# A nanobody against a GFA family protein

The target was a GFA family protein from Cellvibrionales, possibly a single domain of it. The site spanned several largely apolar strands and the loops around them, which offered charged side chains and backbone groups for hydrogen bonding.

Target sequence: MTIRKGGCLCGQVKYFFHADKVDAVSCYCRDCQRATGSPLTTVVAVSADHLNVEGPTNTYSNKSASDRNVTRHFCPNCGSQLFTEAEMVPGVKFVKCSTLDHPSEAVTSANFWLSSAARWAPIDEKIACFDENPDG

Starting nanobody: QVQLVESGGGLVQPRGSLRLSCAASGFTKTTFLMSWYRQAPGKEREMVSTISSRGYTINYSDSVKGRFTISRDNAKNTVYLHMNSLKPEDTAVYYCNAFGFFDGPWGQGTQVTVSS

Modelled complex:
């Protein structure tokens, strides 16, 4: 498996994991927009046991629309968000693909929460597009 | 409605094999991740394996790596867990999860029992 490395803007936090492909998705929800200061965030799912993180991180947790905890991990010095944990999927960390050393290696397969996207957001309509998650 | 149905559990001898299935209905276009979890009596639910929507990214817990294989058949909207070299420690209720983004349904679970 190929080693994938990344880190924060200031270099104090570094991480790596092994993956043959970086199969990613993008989320346009309001929480993701506010958390990143960006119209979207793009993530890859990594087993928590297999994401190796060096350096100090702080966390912020809030409830999603479905009343499930989402915990975001960021560098306390520069503010870069590095990965997210979701109560719904314990044991998995969602790595922010924009923090990879080689972010162009990520290939997105879907866009989620497009109903919340800003009018000016760039959207790749050639991949699967969803207004939100499945209803329930 | 979105539904997940696990099947294929049962009683098996050590070093035996089972294939679990998770059939999804009404859901496949919105999944980011399909996963298998398990919960043994008195223990917390733990991740076993995950597979991305196109099947390009696959994760295994260390306890099952090399013994279990996850796969998906998108034409049938079904995810499989091929379990080989089963151990008594693999005894648990196995759950399928379909994760859209920050939310998604769980299945009802299927019991796997490996005799000691």
């Amino acid at each position: 498996m190929t080693i994938r490395k990344g880190g924060c803007l200031c270099g104090q936090v570094k991480y790596f994991f092994h993956a043959d492909k970086v199969d990613a998705v993008s989320c346009y929800c309001r929480d993701c927009q506010r958390a990143t200061g960006s119209p979207l965030t793009t993530v890859v799912a990594v087993s928590a046991d297999h994401l190796n993180v060096e350096g100090p991180t702080n966390t912020y947790s809030n409830k999603s629309a479905s009343d499930r905890n989402v915990t975001r991990h960021f560098c306390p010095n520069c503010g870069s968000q590095l990965f997210t944990e979701a109560e719904m999927v314990p044991g998995v960390k969602f790595v922010k693909c924009s923090t990879l050393d080689h972010p162009s290696e990520a290939v997105t397969s879907a866009n989620f929460w497009l109903s919340s996207a800003a009018r000016w957001a760039p959207i790749d309509e050639k991949i699967a597009c969803f207004d939100e998650n499945p209803d329930g | 409605q979105v539904q997940l149905v696990e099947s294929g559990g049962g009683l098996v001898q050590p070093r035996g094999s089972l294939r679990l299935s998770c059939a999804a209905s009404g859901f496949t276009k919105t999944t980011f991740l399909m996963s298998w979890y398990r919960q043994a009596p008195g223990k917390e639910r733990e991740m076993v394996s995950t597979i991305s929507s196109r099947g390009y990214t696959i994760n295994y817990s260390d306890s099952v790596k090399g013994r279990f294989t996850i796969s998906r058949d998108n034409a049938k909207n079904t995810v499989y867990l091929h379990m080989n070299s089963l151990k008594p420690e693999d005894t648990a209720v196995y759950y399928c999860n379909a994760f859209g983004f920050f939310d998604g349904p769980w299945g009802q679970g299927t019991q796997v029992t490996v005799s000691s």

Every structure and outcome here was computed, and none was measured. Residues are numbered sequentially along each chain, not by an antibody scheme. Each round made several swaps in the binder and was compared with the working design, the best up to that point.

## The apolar face and its neighbors

Round 1 combined Phe32Leu, Leu33Glu, Phe102Tyr and Pro105Val, and the predicted effect was strongly negative. The variant could not be placed reliably. In CDR1, Phe32 had rested against target Val25, Val43, Phe94 and Phe112, and Leu33 against target Ala45. Shrinking the ring and putting a charge beside it may have spoiled this apolar fit, although the CDR3 swaps could also have contributed.

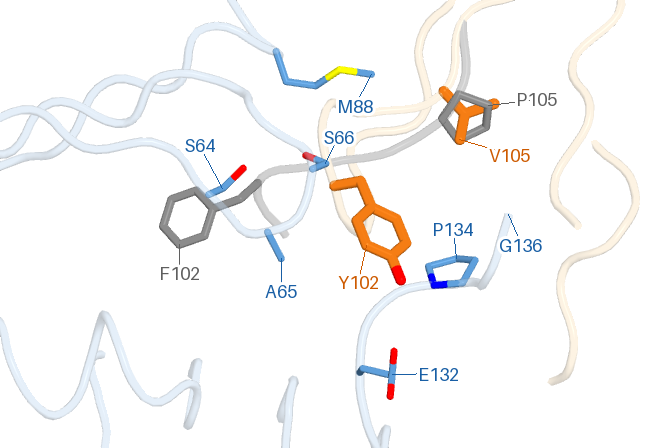
Phe102Tyr and Pro105Val overlaid on the earlier pose near target Ser66, Met88 and Pro134, with old side chains gray, new ones orange and target residues blue. Here and below, any dashes link polar atoms that lie close in one sampled model; the discussion ignores those that don't recur across predictions.

In round 2, Phe32Val, Asn59Met and Phe102Tyr made the nanobody much less likely to bind, by the model. Again no dependable pose emerged. Valine offered less surface than the ring at 32, and methionine lacked the amide with which Asn59 could hydrogen-bond to the backbone of target Ala45.

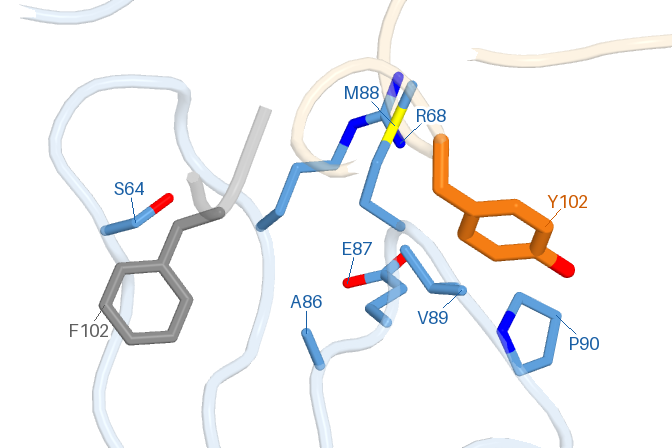
Phe102Tyr overlaid on the earlier pose near target Arg68, Ala86 and Met88.

Round 3 brought Thr30Val, Thr57Lys and Phe99Ile, which were predicted to be severely damaging. The binding mode was left uncertain. Thr30 had only grazed the target, whereas Thr57 had bonded to the backbone of target Lys21 and Asp23, and Phe99 had lain against target Met88, Val89 and Phe94. The latter swaps were therefore the likelier causes.

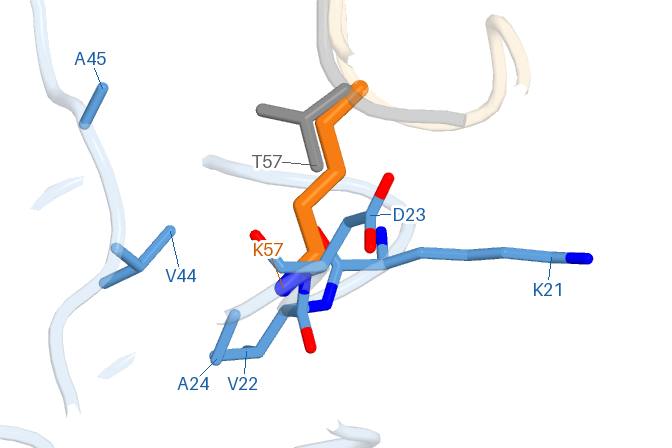
Thr57Lys overlaid on the earlier pose beside target Lys21, Val22 and Asp23.

## The backbone around target Asp23 and Ala45

With Phe32Tyr, Ser52Thr, Thr57Asn and Gly100Pro in round 4, the modelled interface improved greatly, and this variant became the working design. Tyr32 still touched target Val25 and Phe112, and it added hydrogen bonds to the backbone of target Asp23 and Ala45. Tyrosine suits such a boundary because its ring covers apolar surface while its hydroxyl reaches polar groups.

Pro100 settled against target Phe112, which glycine had hardly reached, and may have stiffened CDR3. Thr52 and Asn57 preserved their predecessors' hydrogen bonds. Elsewhere, binder Asn97 gained a bond to the backbone of target Met88, while binder Asn59 lost its bond to Ala45. No swap could be credited alone.

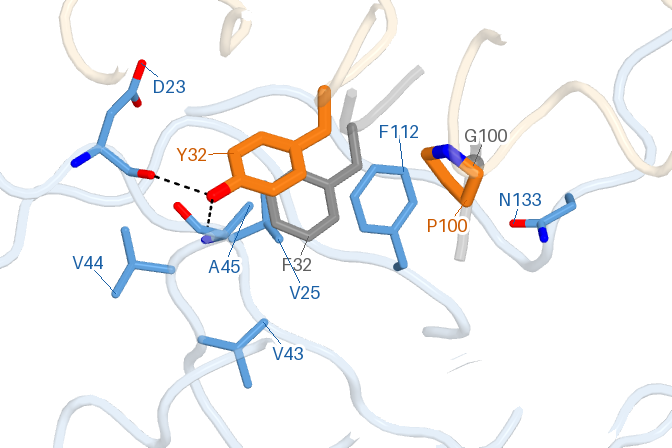
Phe32Tyr and Gly100Pro among target Asp23, Val25, Ala45 and Phe112.

Round 5 tried Lys29Leu, Asn57Thr and Asn97Arg, and predicted affinity was far lower. No convincing complex was obtained. Threonine at 57 had already made the same backbone bonds as asparagine, so suspicion fell more on the loss of Lys29, which lay against target Phe130, or on the long, charged arginine in place of Asn97.

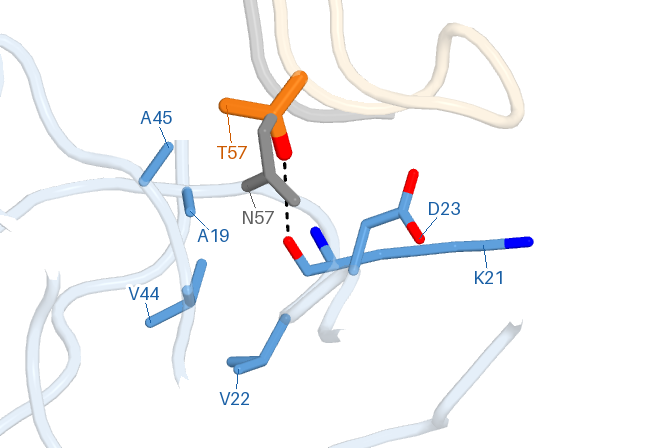
Asn57Thr beside target Lys21, Val22 and Asp23.

After Gly26Tyr, Tyr32Phe, Phe101His and Asp103Tyr in round 6, the modelled interface deteriorated sharply. Phe32 kept an apolar seat but lost the backbone hydrogen bonds. His101 touched target Pro134 instead of Phe112 and Phe130, and Tyr103 gave up the salt bridge that aspartate had made with target Arg68. Tyr26 merely brushed the target, apparently offering little compensation.

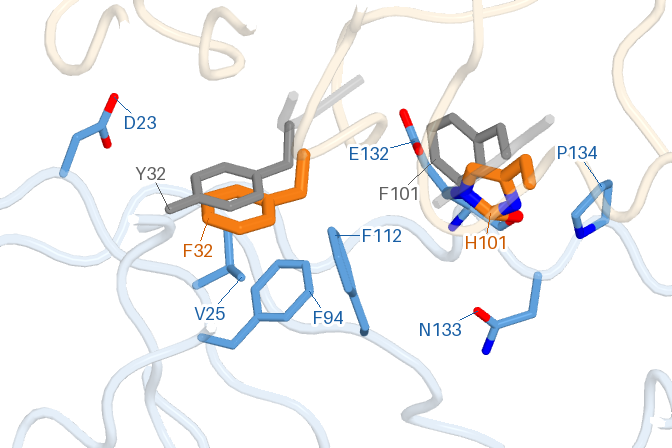
Tyr32Phe and Phe101His with target Asp23, Val25, Phe112 and Pro134.

Round 7 joined Gly26Lys, Tyr32Phe, Asn57Met and Asn97Tyr, and the predicted effect was negative. Met57 lay against target Ala45, Val46, Ser47 and Val92, and Tyr97 against target Met88, but the backbone hydrogen bonds from positions 32, 57 and 97 were gone. Lys26 found no lasting partner, and the nanobody shifted. The new packing seemed a poor exchange for polar anchors.

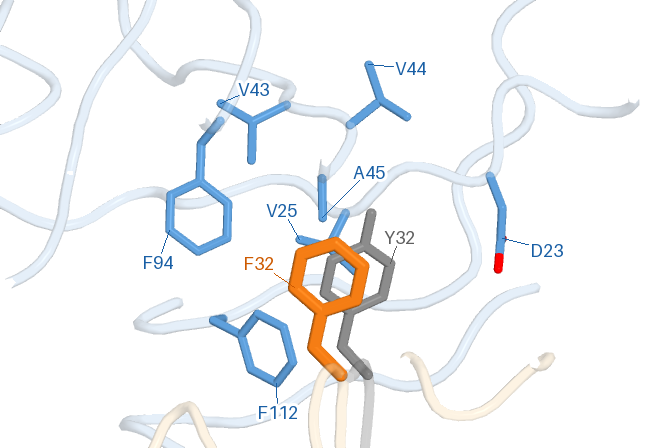
Tyr32Phe among target Asp23, Val25, Ala45 and Phe94.

## The rim at target Ser109 and Phe130

The swaps of round 8, Arg54His, Asn59Pro and Phe99Ile, were predicted to be highly damaging. Arg54 in CDR2 had reached from target Asp23 to Thr108 and Ser109, whereas the shorter histidine held only Asp23. Pro59 drew back from target Ser47, and Ile99 kept target Val89 but lost Phe94. The pose moved, suggesting that reach mattered at both the rim and the center.

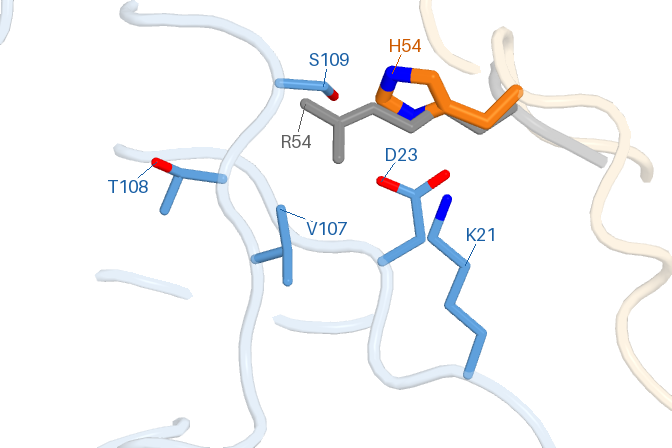
Arg54His near target Asp23, Thr108 and Ser109.

Thr30Ser, Ser53Glu and Phe101Pro, in round 9, were predicted to be advantageous and were carried into the working design. Glu53 kept the hydrogen bond to target Ser109, and Ser30 made only glancing contact. Pro101 met target Asn133, giving up the ring's contacts with Phe112 and Phe130, while binder Phe27 gained contact with target Pro134 and Asp135. Adjacent prolines may have helped shape CDR3, but the contacts did not clearly explain the gain.

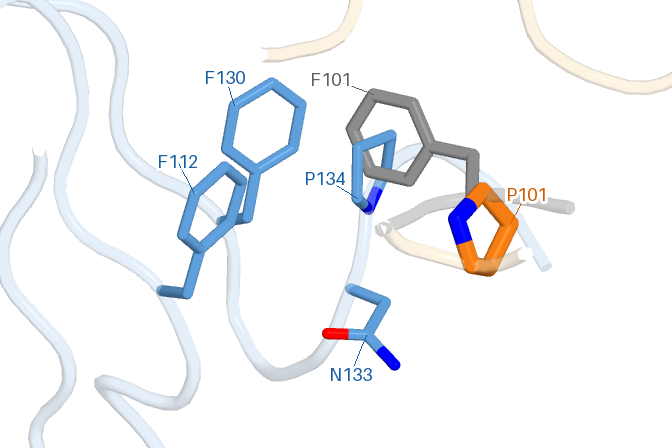
Phe101Pro near target Phe112, Phe130, Asn133 and Pro134.

Predicted affinity dropped steeply in round 10, with Lys29Phe, Asn57Pro and Asp103Ser. The variant had no trustworthy pose. Proline cannot donate a hydrogen bond, so it probably could not replace Asn57 against the target backbone. Lys29 had lain on target Phe130 and Asp103 beside target Ser66 and Arg68, so those contacts were also at risk.

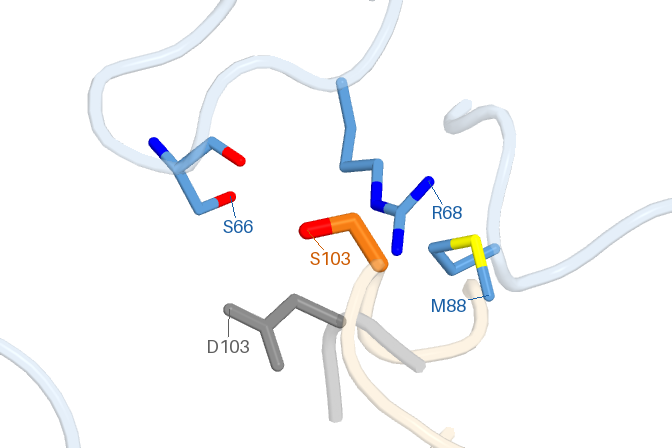
Asp103Ser overlaid on the earlier pose near target Ser66, Arg68 and Met88.

## The patch around target Val89 and Phe94

Round 11 introduced Tyr32Arg, Arg54Lys, Phe99Ile and Phe102Gly, leaving the design far less likely to bind, by the model. Its placement was unresolved. Arginine at 32 would have brought charge into largely apolar surroundings, and glycine at 102 removed the ring that had covered target Met88. With positions 54 and 99 also altered, the cause could not be narrowed.

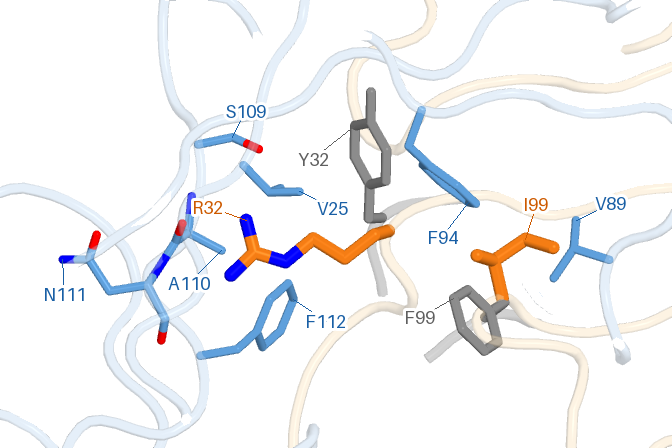
Tyr32Arg and Phe99Ile overlaid on the earlier pose near target Val25, Val89, Phe94 and Phe112.

For Phe99Leu, Pro100Gly and Asp103Ser in round 12, the predicted effect was heavily negative. Leu99 retained target Val89 and Phe94 but missed Ala86. Gly100 scarcely reached target Phe112 and lost Asn133 and Pro134. Ser103 touched target Met88 rather than Ser66 and Arg68, and binder Phe102 left Met88. A smaller, more flexible CDR3 plausibly fitted less well.

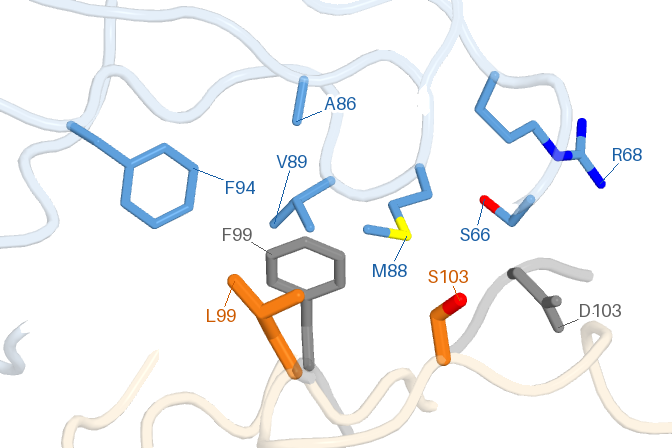
Phe99Leu and Asp103Ser near target Arg68, Ala86, Met88, Val89 and Phe94.

In round 13, Phe27Gly, Ser35Asp and Phe99Tyr gave much lower predicted affinity. No pose could be trusted. Glycine removed the ring that had met target Pro134 and Asp135. The other swaps put a carboxylate and a hydroxyl near target Val89, where polar groups may have lacked partners.

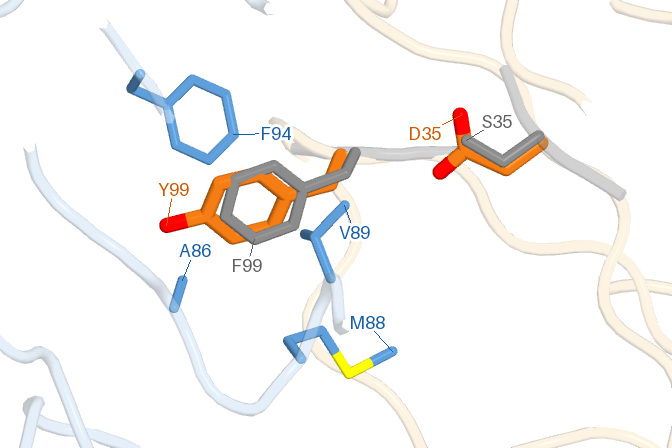
Phe99Tyr and Ser35Asp near target Ala86, Met88, Val89 and Phe94.

Round 14 made the swaps Tyr32Phe, Ser35Asp, Phe99His and Phe102Lys, which were predicted to be very damaging. The model settled on no clear arrangement. Besides removing the hydroxyl at 32, the set placed polar or charged groups where the binder had faced target Met88, Val89 and Phe94. Burying such groups usually costs favorable contact with water.

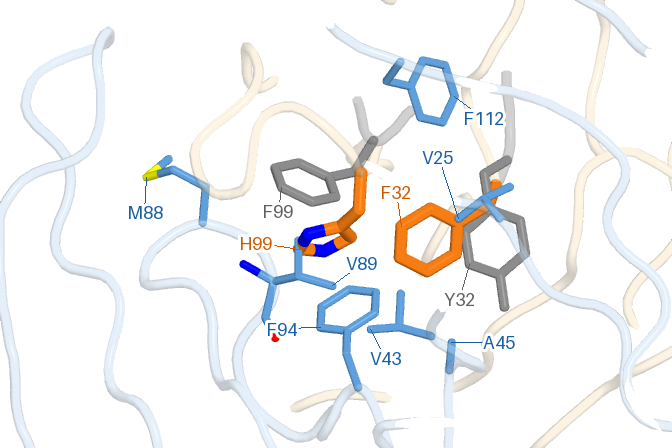
Tyr32Phe and Phe99His overlaid on the earlier pose near target Val25, Ala45, Val89 and Phe94.

The modelled interface deteriorated markedly with Leu33Asp, Ser35Phe and Glu53Ile in round 15. Leu33 had fitted against target Ala45, Val92 and Phe94, but aspartate only skimmed Ala45. Ile53 touched target Ser109 without a hydrogen bond, and binder Tyr32 lost its bond to target Asp23. Phe35 gained packing on target Val89 and Val92, evidently too little to offset the losses.

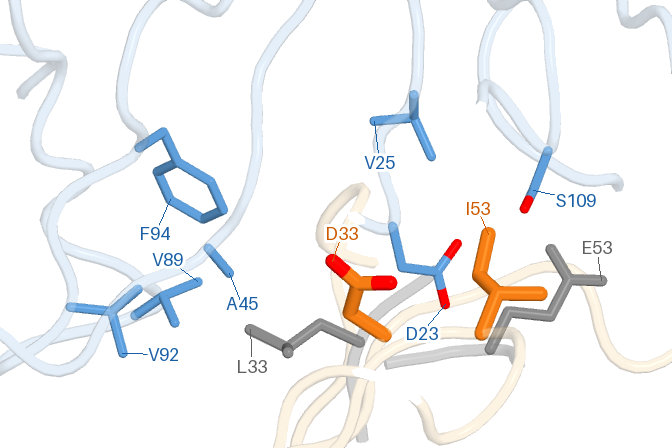
Leu33Asp and Glu53Ile with target Ala45, Val92, Phe94 and Ser109.

## The whole interface

The best design was that of round 9, carrying Thr30Ser, Phe32Tyr, Ser52Thr, Ser53Glu, Thr57Asn, Gly100Pro and Phe101Pro. Its predicted affinity was far higher than that of the start, and its interface was modelled with confidence.

Final nanobody: QVQLVESGGGLVQPRGSLRLSCAASGFTKSTYLMSWYRQAPGKEREMVSTITERGYNINYSDSVKGRFTISRDNAKNTVYLHMNSLKPEDTAVYYCNAFPPFDGPWGQGTQVTVSS

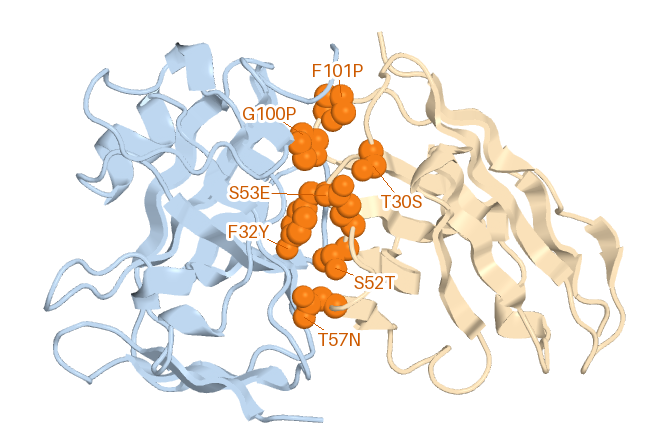
The final complex, with the target pale blue, the binder pale orange and side chains that differ from the start shown as orange spheres.

The predictions favored an apolar center ringed by hydrogen bonds, many of them to the target backbone. Because swaps always came in groups, each positional preference remained an inference. At the center, the favored binder residues were Tyr32, with a ring for target Val25, Phe94 and Phe112 and a hydroxyl for the nearby backbone, and the apolar Leu33 and Phe99. Prolines at 100 and 101 lay toward target Asn133, with Phe102 covering target Met88.

Around that center, the predictions favored hydrogen-bonding side chains at binder positions 52, 53, 57 and 97, and the long reach of Arg54. Binder Phe27, Lys29 and Asp103 held the edges, supported by framework Tyr37 and Trp106. They disfavored designs that put charge on the apolar face, replaced Phe99, returned glycine to position 100, or traded backbone hydrogen bonds for extra hydrophobic bulk.